A nuclease from Hyphomicrobiales poses a mixed chemical problem at this site. Aliphatic and aromatic side chains on its strands and loops lie beside a histidine and an aspartate, so a binder has to cover nonpolar surface while accommodating polar groups.

Target sequence: MKNTARVFTGAVMAVLLAGAAQAGGDYVLLAHPEAVDGNTLIDDNGRLYRLHAIDAPDIGQQCLAADGAEYSCGEQARAALADMIDGILTCDLVKPDAPEHKEVRCHDFAGRDIGQLLISAGWALPDRSVGLDYVWEEMEAEARSLGLWQGRFVTPERWRAGARL

Starting design, a 79-residue minibinder: KKPTIKELSALIDAVVDIVYKLNKIEKALYKKGSKKSNKLADETLDIMFDLAEIKLVLRAMKAQAEAAVAAGGKDDDAD

Predicted structure:
């Protein structure tokens, strides 16, 4: 059985990144993690990794396409995340002591921020409750009618609260 | 003596290229699915993890060199 995740303590990275805000921070290298929804990865040991500062549609969520037809935007967001997983992801741990999942910010091997890629493709929204990350990328996705922005949708937060189109 | 920003960038690019090629080999070995090819794929994946760690070290060295230049230092002759 292959080991597809490696967790590293921040001691080596903290020394190399002298003065960095993430001094003492940990990271994990993920090979071939699975996308369980547009926001969450799972490794082969069953550990969940939630992408920080974004909110993708829940897996059962429905949206409207440009022509007004319903489609599974939750499944589309999951597929978009799955397509971005090629090679090894480098994931910085944001909240390493969370009991249900690790909160992470992941980069693909070329160094691209996976959360940024999802929002730029229109398959996630920035989580404004935790900061101003990705606001520019959201504006660009909306302007180009990408992903969720192709039609009408309820935000994932409102969907979880019971709102529907 | 210390590597320049230009040299560190080139090394990072080379590591990225090598890992992309290893990723193709690893996928092909898993697709064959024999015990022997799966073991080779696992070994390839271990090498890819080691290269990923090297890339992180190179990026930290590059960031440190860039910070020194921004603080009034000189990028060593990369030419």

All structures are computed, and every verdict on binding comes from a predicted rating of the interface, not a measurement.

Initially, binder helix 1 faces target Phe109, Asp86 and His32, while helix 2 crosses the strands bearing target Tyr27, Leu29, Ala31 and Ile88. Each trial makes substitutions in the running best binder.

## Trial 1: Val19Leu

Val19Leu is predicted to strengthen binding and is carried forward. Both side chains meet target Phe109, but the longer leucine may fit the ring better. Binder Tyr20 and Asn23 gain contact with that ring as Val15, Ala52 and Lys55 lose it.

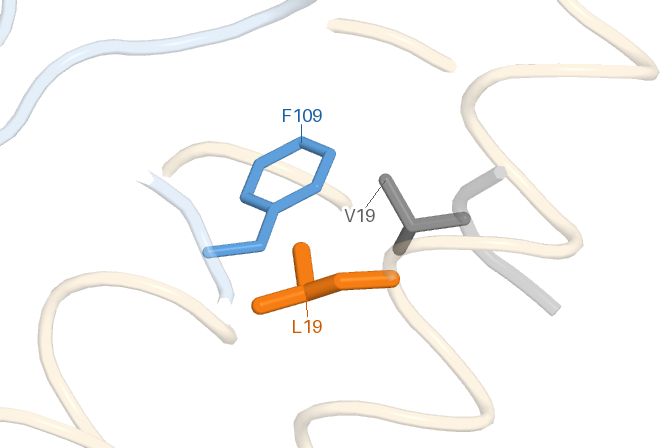
Val19Leu beside target Phe109, with the old side chain gray, the new one orange and target residues blue. Each close-up shows one of several predicted models, with close polar atoms joined by dashes; a bond that most other predictions lack is treated as absent in the text.

## Trial 2: Phe49Leu

Phe49Leu is predicted to be advantageous and joins the running best. This helix 2 position keeps target Leu29 and Ile88 and exchanges target Ala31 for Arg6. A flexible aliphatic group may settle against these strands more easily than a rigid ring.

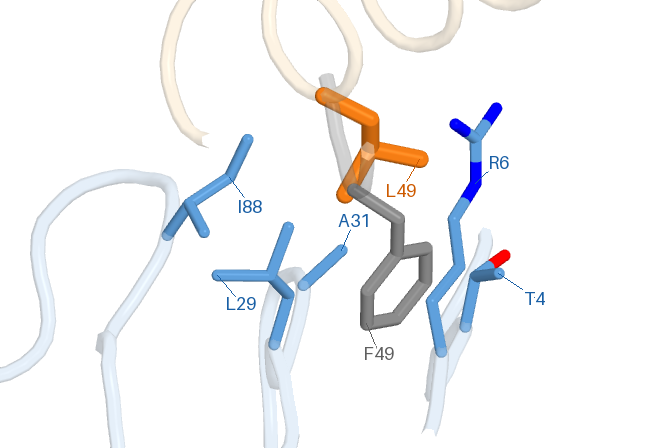
Phe49Leu with target Thr4, Arg6, Leu29, Ala31 and Ile88.

## Trial 3: Tyr20Ser and Leu49Phe

Together, Tyr20Ser and Leu49Phe are predicted to weaken binding, and neither is kept. Ser20 still touches target Phe109, and Phe49 adds target Thr4 and Ala31. However, binder Val16, Asn23 and Glu26 lose packing against target Phe109, Asp86 and His32, respectively, suggesting a poorer seat for helix 1.

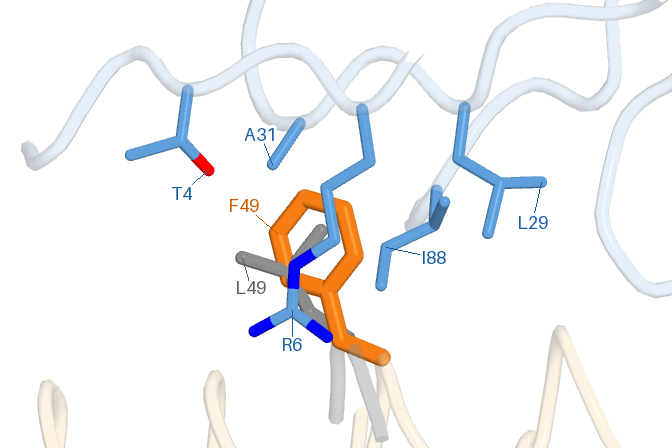
Leu49Phe among target Thr4, Arg6, Leu29, Ala31 and Ile88.

## Trial 4: Ala60Gln

Ala60Gln is predicted to be tolerated, leaving the running best unchanged. On helix 2, alanine rests against target Leu17, whereas glutamine only grazes target Met13. Neither contact appears to matter much.

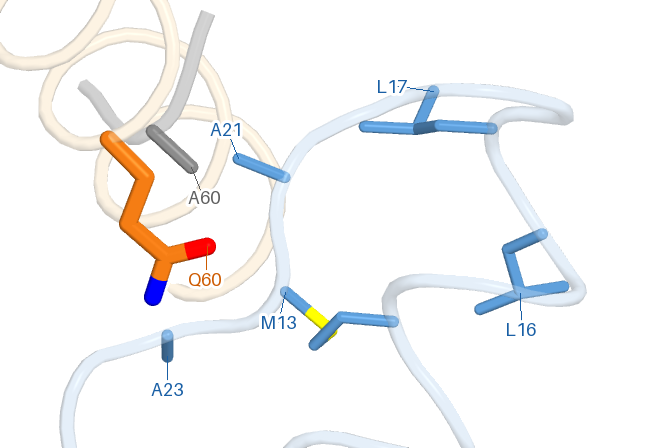
Ala60Gln near target Met13, Leu16 and Leu17.

## Trial 5: Tyr30Arg and Leu56Val

Tyr30Arg with Leu56Val is predicted to strengthen binding, and both are carried forward. Arg30 only brushes target Met1, which tyrosine lay against, and the shorter Val56 keeps target Tyr27 but releases Thr90. These reduced contacts do not explain the gain, and neither substitution can be credited alone.

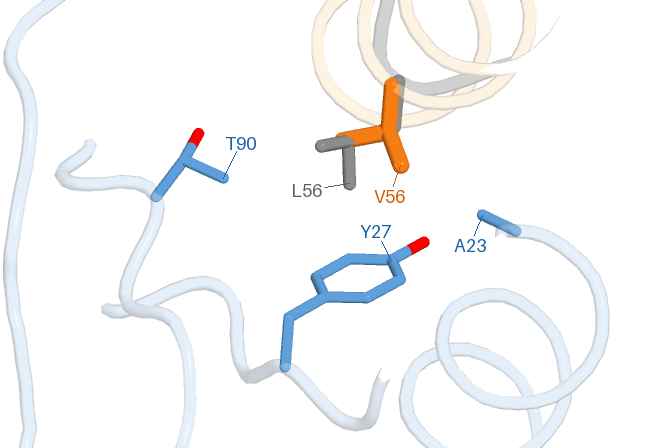
Leu56Val with target Ala23, Tyr27 and Thr90, the old binder overlaid on the new pose.

## Trial 6: Leu19Ile and Asn38Val

Combining Leu19Ile and Asn38Val is predicted to be severely damaging, so both are dropped. Ile19 still meets target Phe109, position 38 has no stable target contact either way, and binder Glu26 loses packing against target His32. Both new residues are beta-branched and might strain their helices.

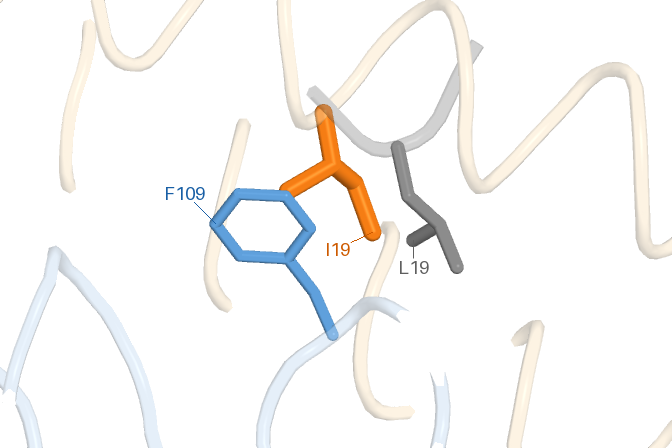
Leu19Ile beside target Phe109.

## Trial 7: Leu45Met and Leu49Phe

Leu45Met plus Leu49Phe is predicted to weaken binding greatly and is not kept. Met45 retains leucine's contacts with target Ala31, His32 and Ile88. Leu49 now touches only target Leu29 and Ile88, to which Phe49 adds Thr4, Arg6 and Ala31. Longer side chains one helical turn apart may crowd this patch.

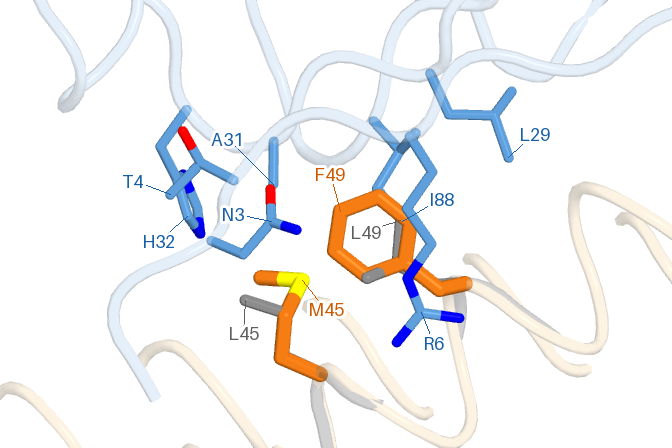
Leu45Met and Leu49Phe with target Leu29, Ala31, His32 and Ile88, the old binder overlaid on the new pose.

## Trial 8: Lys31Val

Lys31Val is predicted to leave binding about the same and is not adopted. Neither side chain steadily contacts the target from this helix 1 position, which probably explains why the charge is dispensable.

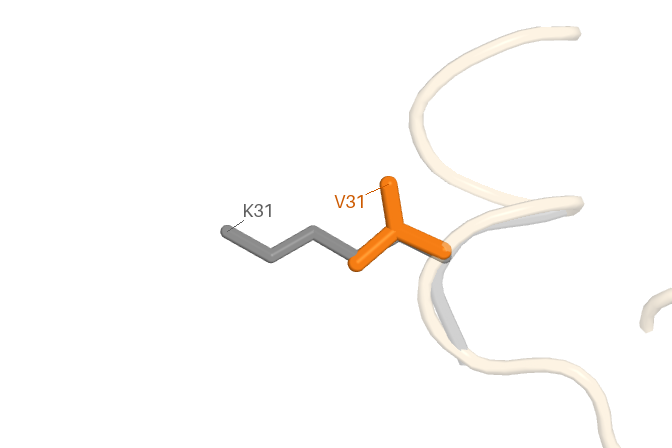
Lys31Val, the old binder overlaid on the new pose, with no target residue close enough to draw.

## Trial 9: Val16Ser

Val16Ser is predicted to be highly damaging, so valine stays. Serine replaces nonpolar contact with target Phe109 by a hydrogen bond to its backbone. That bond apparently cannot repay the lost packing, perhaps because both polar partners must shed water to form it.

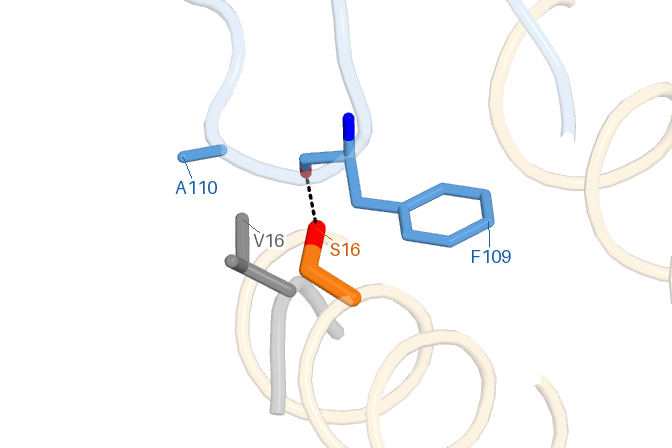
Val16Ser beside target Phe109 and Ala110.

## Trial 10: Leu49Phe

On its own, Leu49Phe is predicted to weaken binding, and leucine is retained. The ring adds target Thr4, Arg6 and Ala31, but binder Glu26 and Leu45 lose packing against target His32. Wider contact here seems to compromise the neighboring fit.

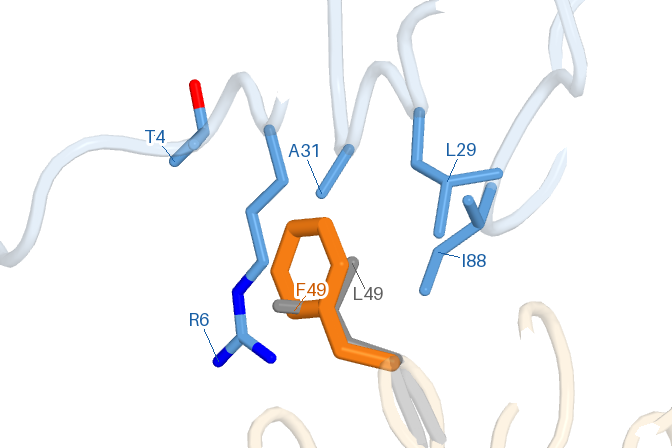
Leu49Phe with target Thr4, Arg6, Leu29, Ala31 and Ile88, the old binder overlaid on the new pose.

## Trial 11: Val16Trp and Arg30Phe

Val16Trp and Arg30Phe together are predicted to weaken binding sharply and are discarded. Trp16 keeps contact with target Phe109 and hydrogen-bonds to its backbone, while Phe30 leans on target Met1. Binder Leu19 loses target Phe109, suggesting that the bulky indole displaces it.

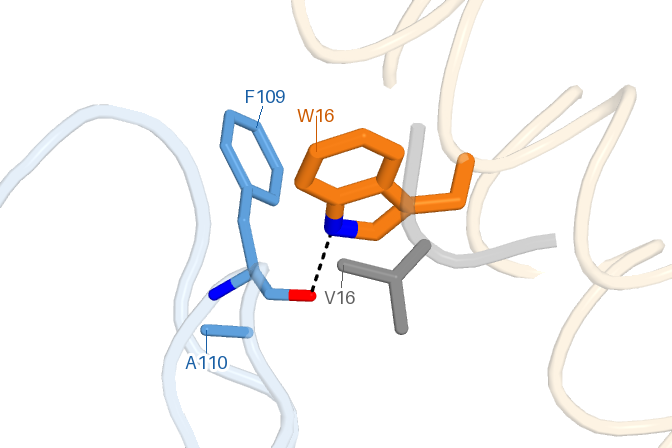
Val16Trp beside target Phe109 and Ala110.

## Trial 12: Glu26Leu and Leu49Phe

Pairing Glu26Leu with Leu49Phe is predicted to be very damaging, and the running best stands. Leu26 cannot form glutamate's hydrogen bond to target His32 and scarcely reaches it. Phe49 adds target Ala31, while binder Leu45 loses target His32. The penalty exceeds that of Leu49Phe alone, implying that the polar pairing matters.

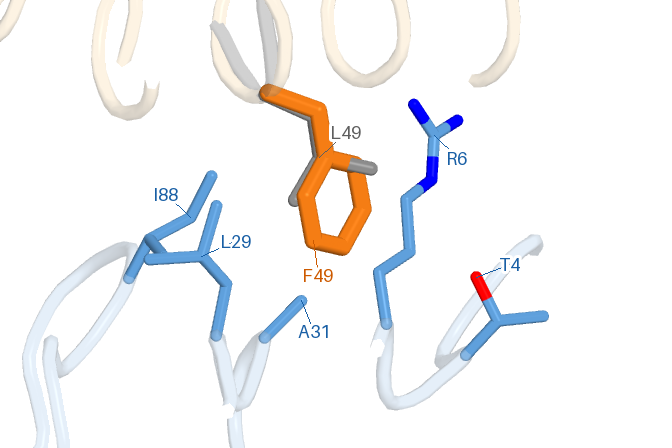
Leu49Phe near target Leu29, Ala31 and Ile88, the old binder overlaid on the new pose.

## Trial 13: Leu19Gln

Leu19Gln is predicted to weaken binding and is not kept. Glutamine still lies against target Phe109, but its polar amide is probably a poorer partner for the ring than leucine's hydrocarbon.

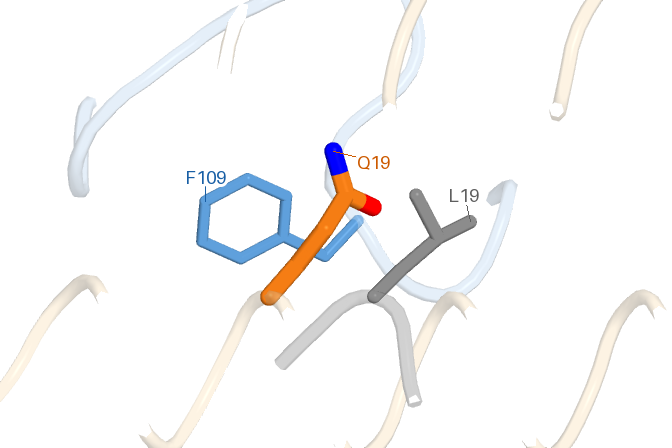
Leu19Gln beside target Phe109.

## Trial 14: Val16Ile and Lys55Arg

Val16Ile with Lys55Arg is predicted to be damaging, so neither is adopted. Arg55 keeps lysine's hydrogen bond to the target Phe109 backbone, lies against that residue, and adds bonds to target Thr90 and the Asp108 backbone. Yet the pose shifts and Ile16 hardly reaches target Phe109, which may outweigh these additions.

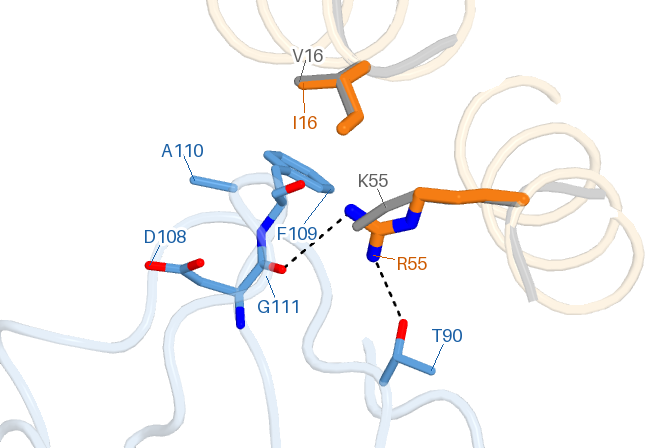
Val16Ile and Lys55Arg with target Thr90, Asp108 and Phe109, the old binder overlaid on the new pose.

## Trial 15: Glu7Gln and Leu19Gln

Glu7Gln and Leu19Gln are jointly predicted to weaken binding and are set aside. Position 7 has no lasting target contact in either form, and Gln19 stays against target Phe109. The result resembles Leu19Gln alone, making that substitution the likelier cause.

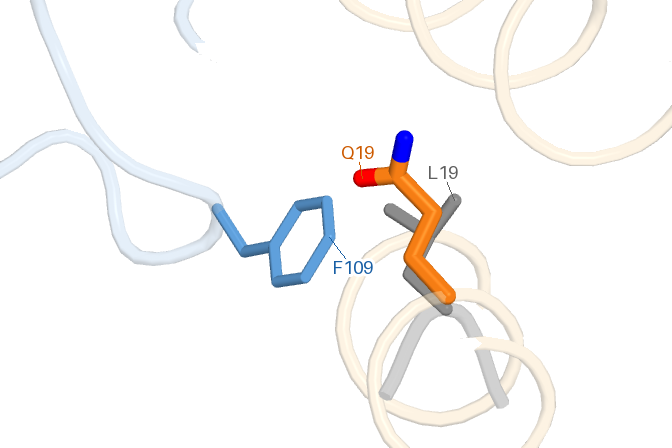
Leu19Gln with target Phe109.

## Trial 16: Leu19Gln and Val56Leu

Leu19Gln combined with Val56Leu is predicted to weaken binding greatly, and both are dropped. Gln19 keeps target Phe109, Leu56 reaches target Thr90 as well as Tyr27, and the binder shifts. The loss exceeds that of Leu19Gln alone, suggesting that valine fits position 56 better, at least alongside Gln19.

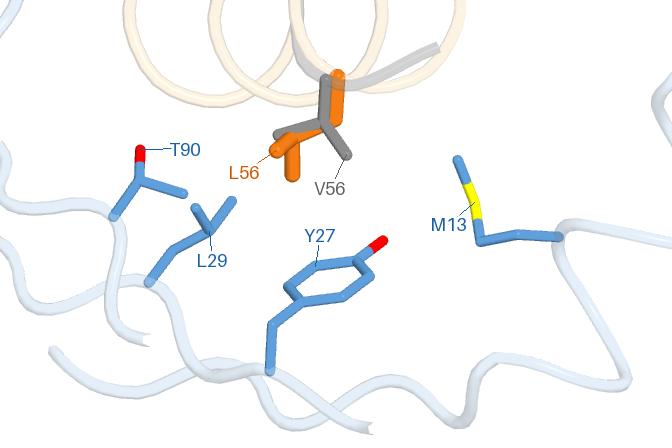
Val56Leu with target Met13, Tyr27, Leu29 and Thr90, the old binder overlaid on the new pose.

## Trial 17: Leu49Val

Leu49Val is predicted to be severely damaging and is rejected. Valine keeps target Ile88 but loses Leu29, and is probably too short to bridge the strands.

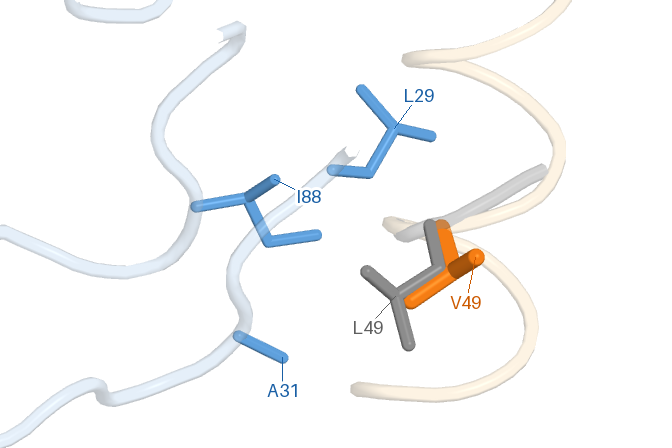
Leu49Val with target Leu29, Ala31 and Ile88.

## The overall best and the target's preferences

The overall best comes from trial 5 and carries Val19Leu, Tyr30Arg, Phe49Leu and Leu56Val. Its interface is modelled with confidence, and its predicted binding is far better than that of the start.

Final sequence: KKPTIKELSALIDAVVDILYKLNKIEKALRKKGSKKSNKLADETLDIMLDLAEIKVVLRAMKAQAEAAVAAGGKDDDAD

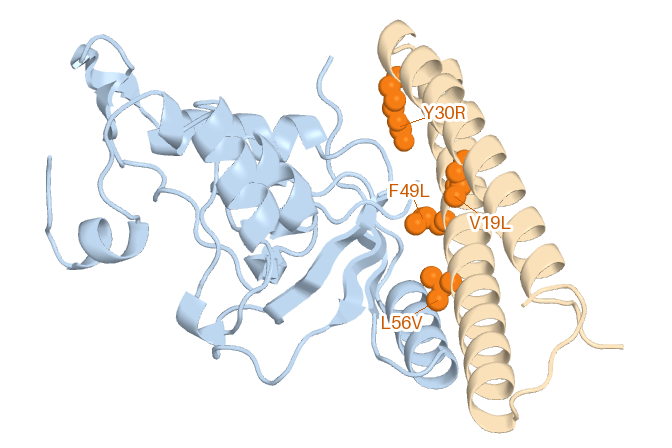
The final complex, with the target pale blue, the binder pale orange and side chains that differ from the start as orange spheres.

On helix 1, the predictions favor nonpolar cover for target Phe109, with compact valine at 16 and leucine at 19, accompanied by Tyr20. They also favor binder Glu26 as a hydrogen-bonding partner for target His32. Binder Asn23 and Lys27 meet target Asp86 through a hydrogen bond and a salt bridge, although neither position is varied.

On helix 2, the predictions favor moderately sized aliphatic groups: Leu49 spanning target Leu29 and Ile88, Leu45 against target Ala31, His32 and Ile88, and probably Val56 against target Tyr27. Binder Met48 and Ala52 complete this face, and Lys55 bonds to the target Phe109 backbone.

The predictions disfavor polar residues at 16 and 19, and either phenylalanine or valine at 49. Larger residues at 16 and leucine at 26 also fare poorly, though only tested in combinations. Across these variants, predicted binding follows side-chain fit more closely than added contacts or hydrogen bonds.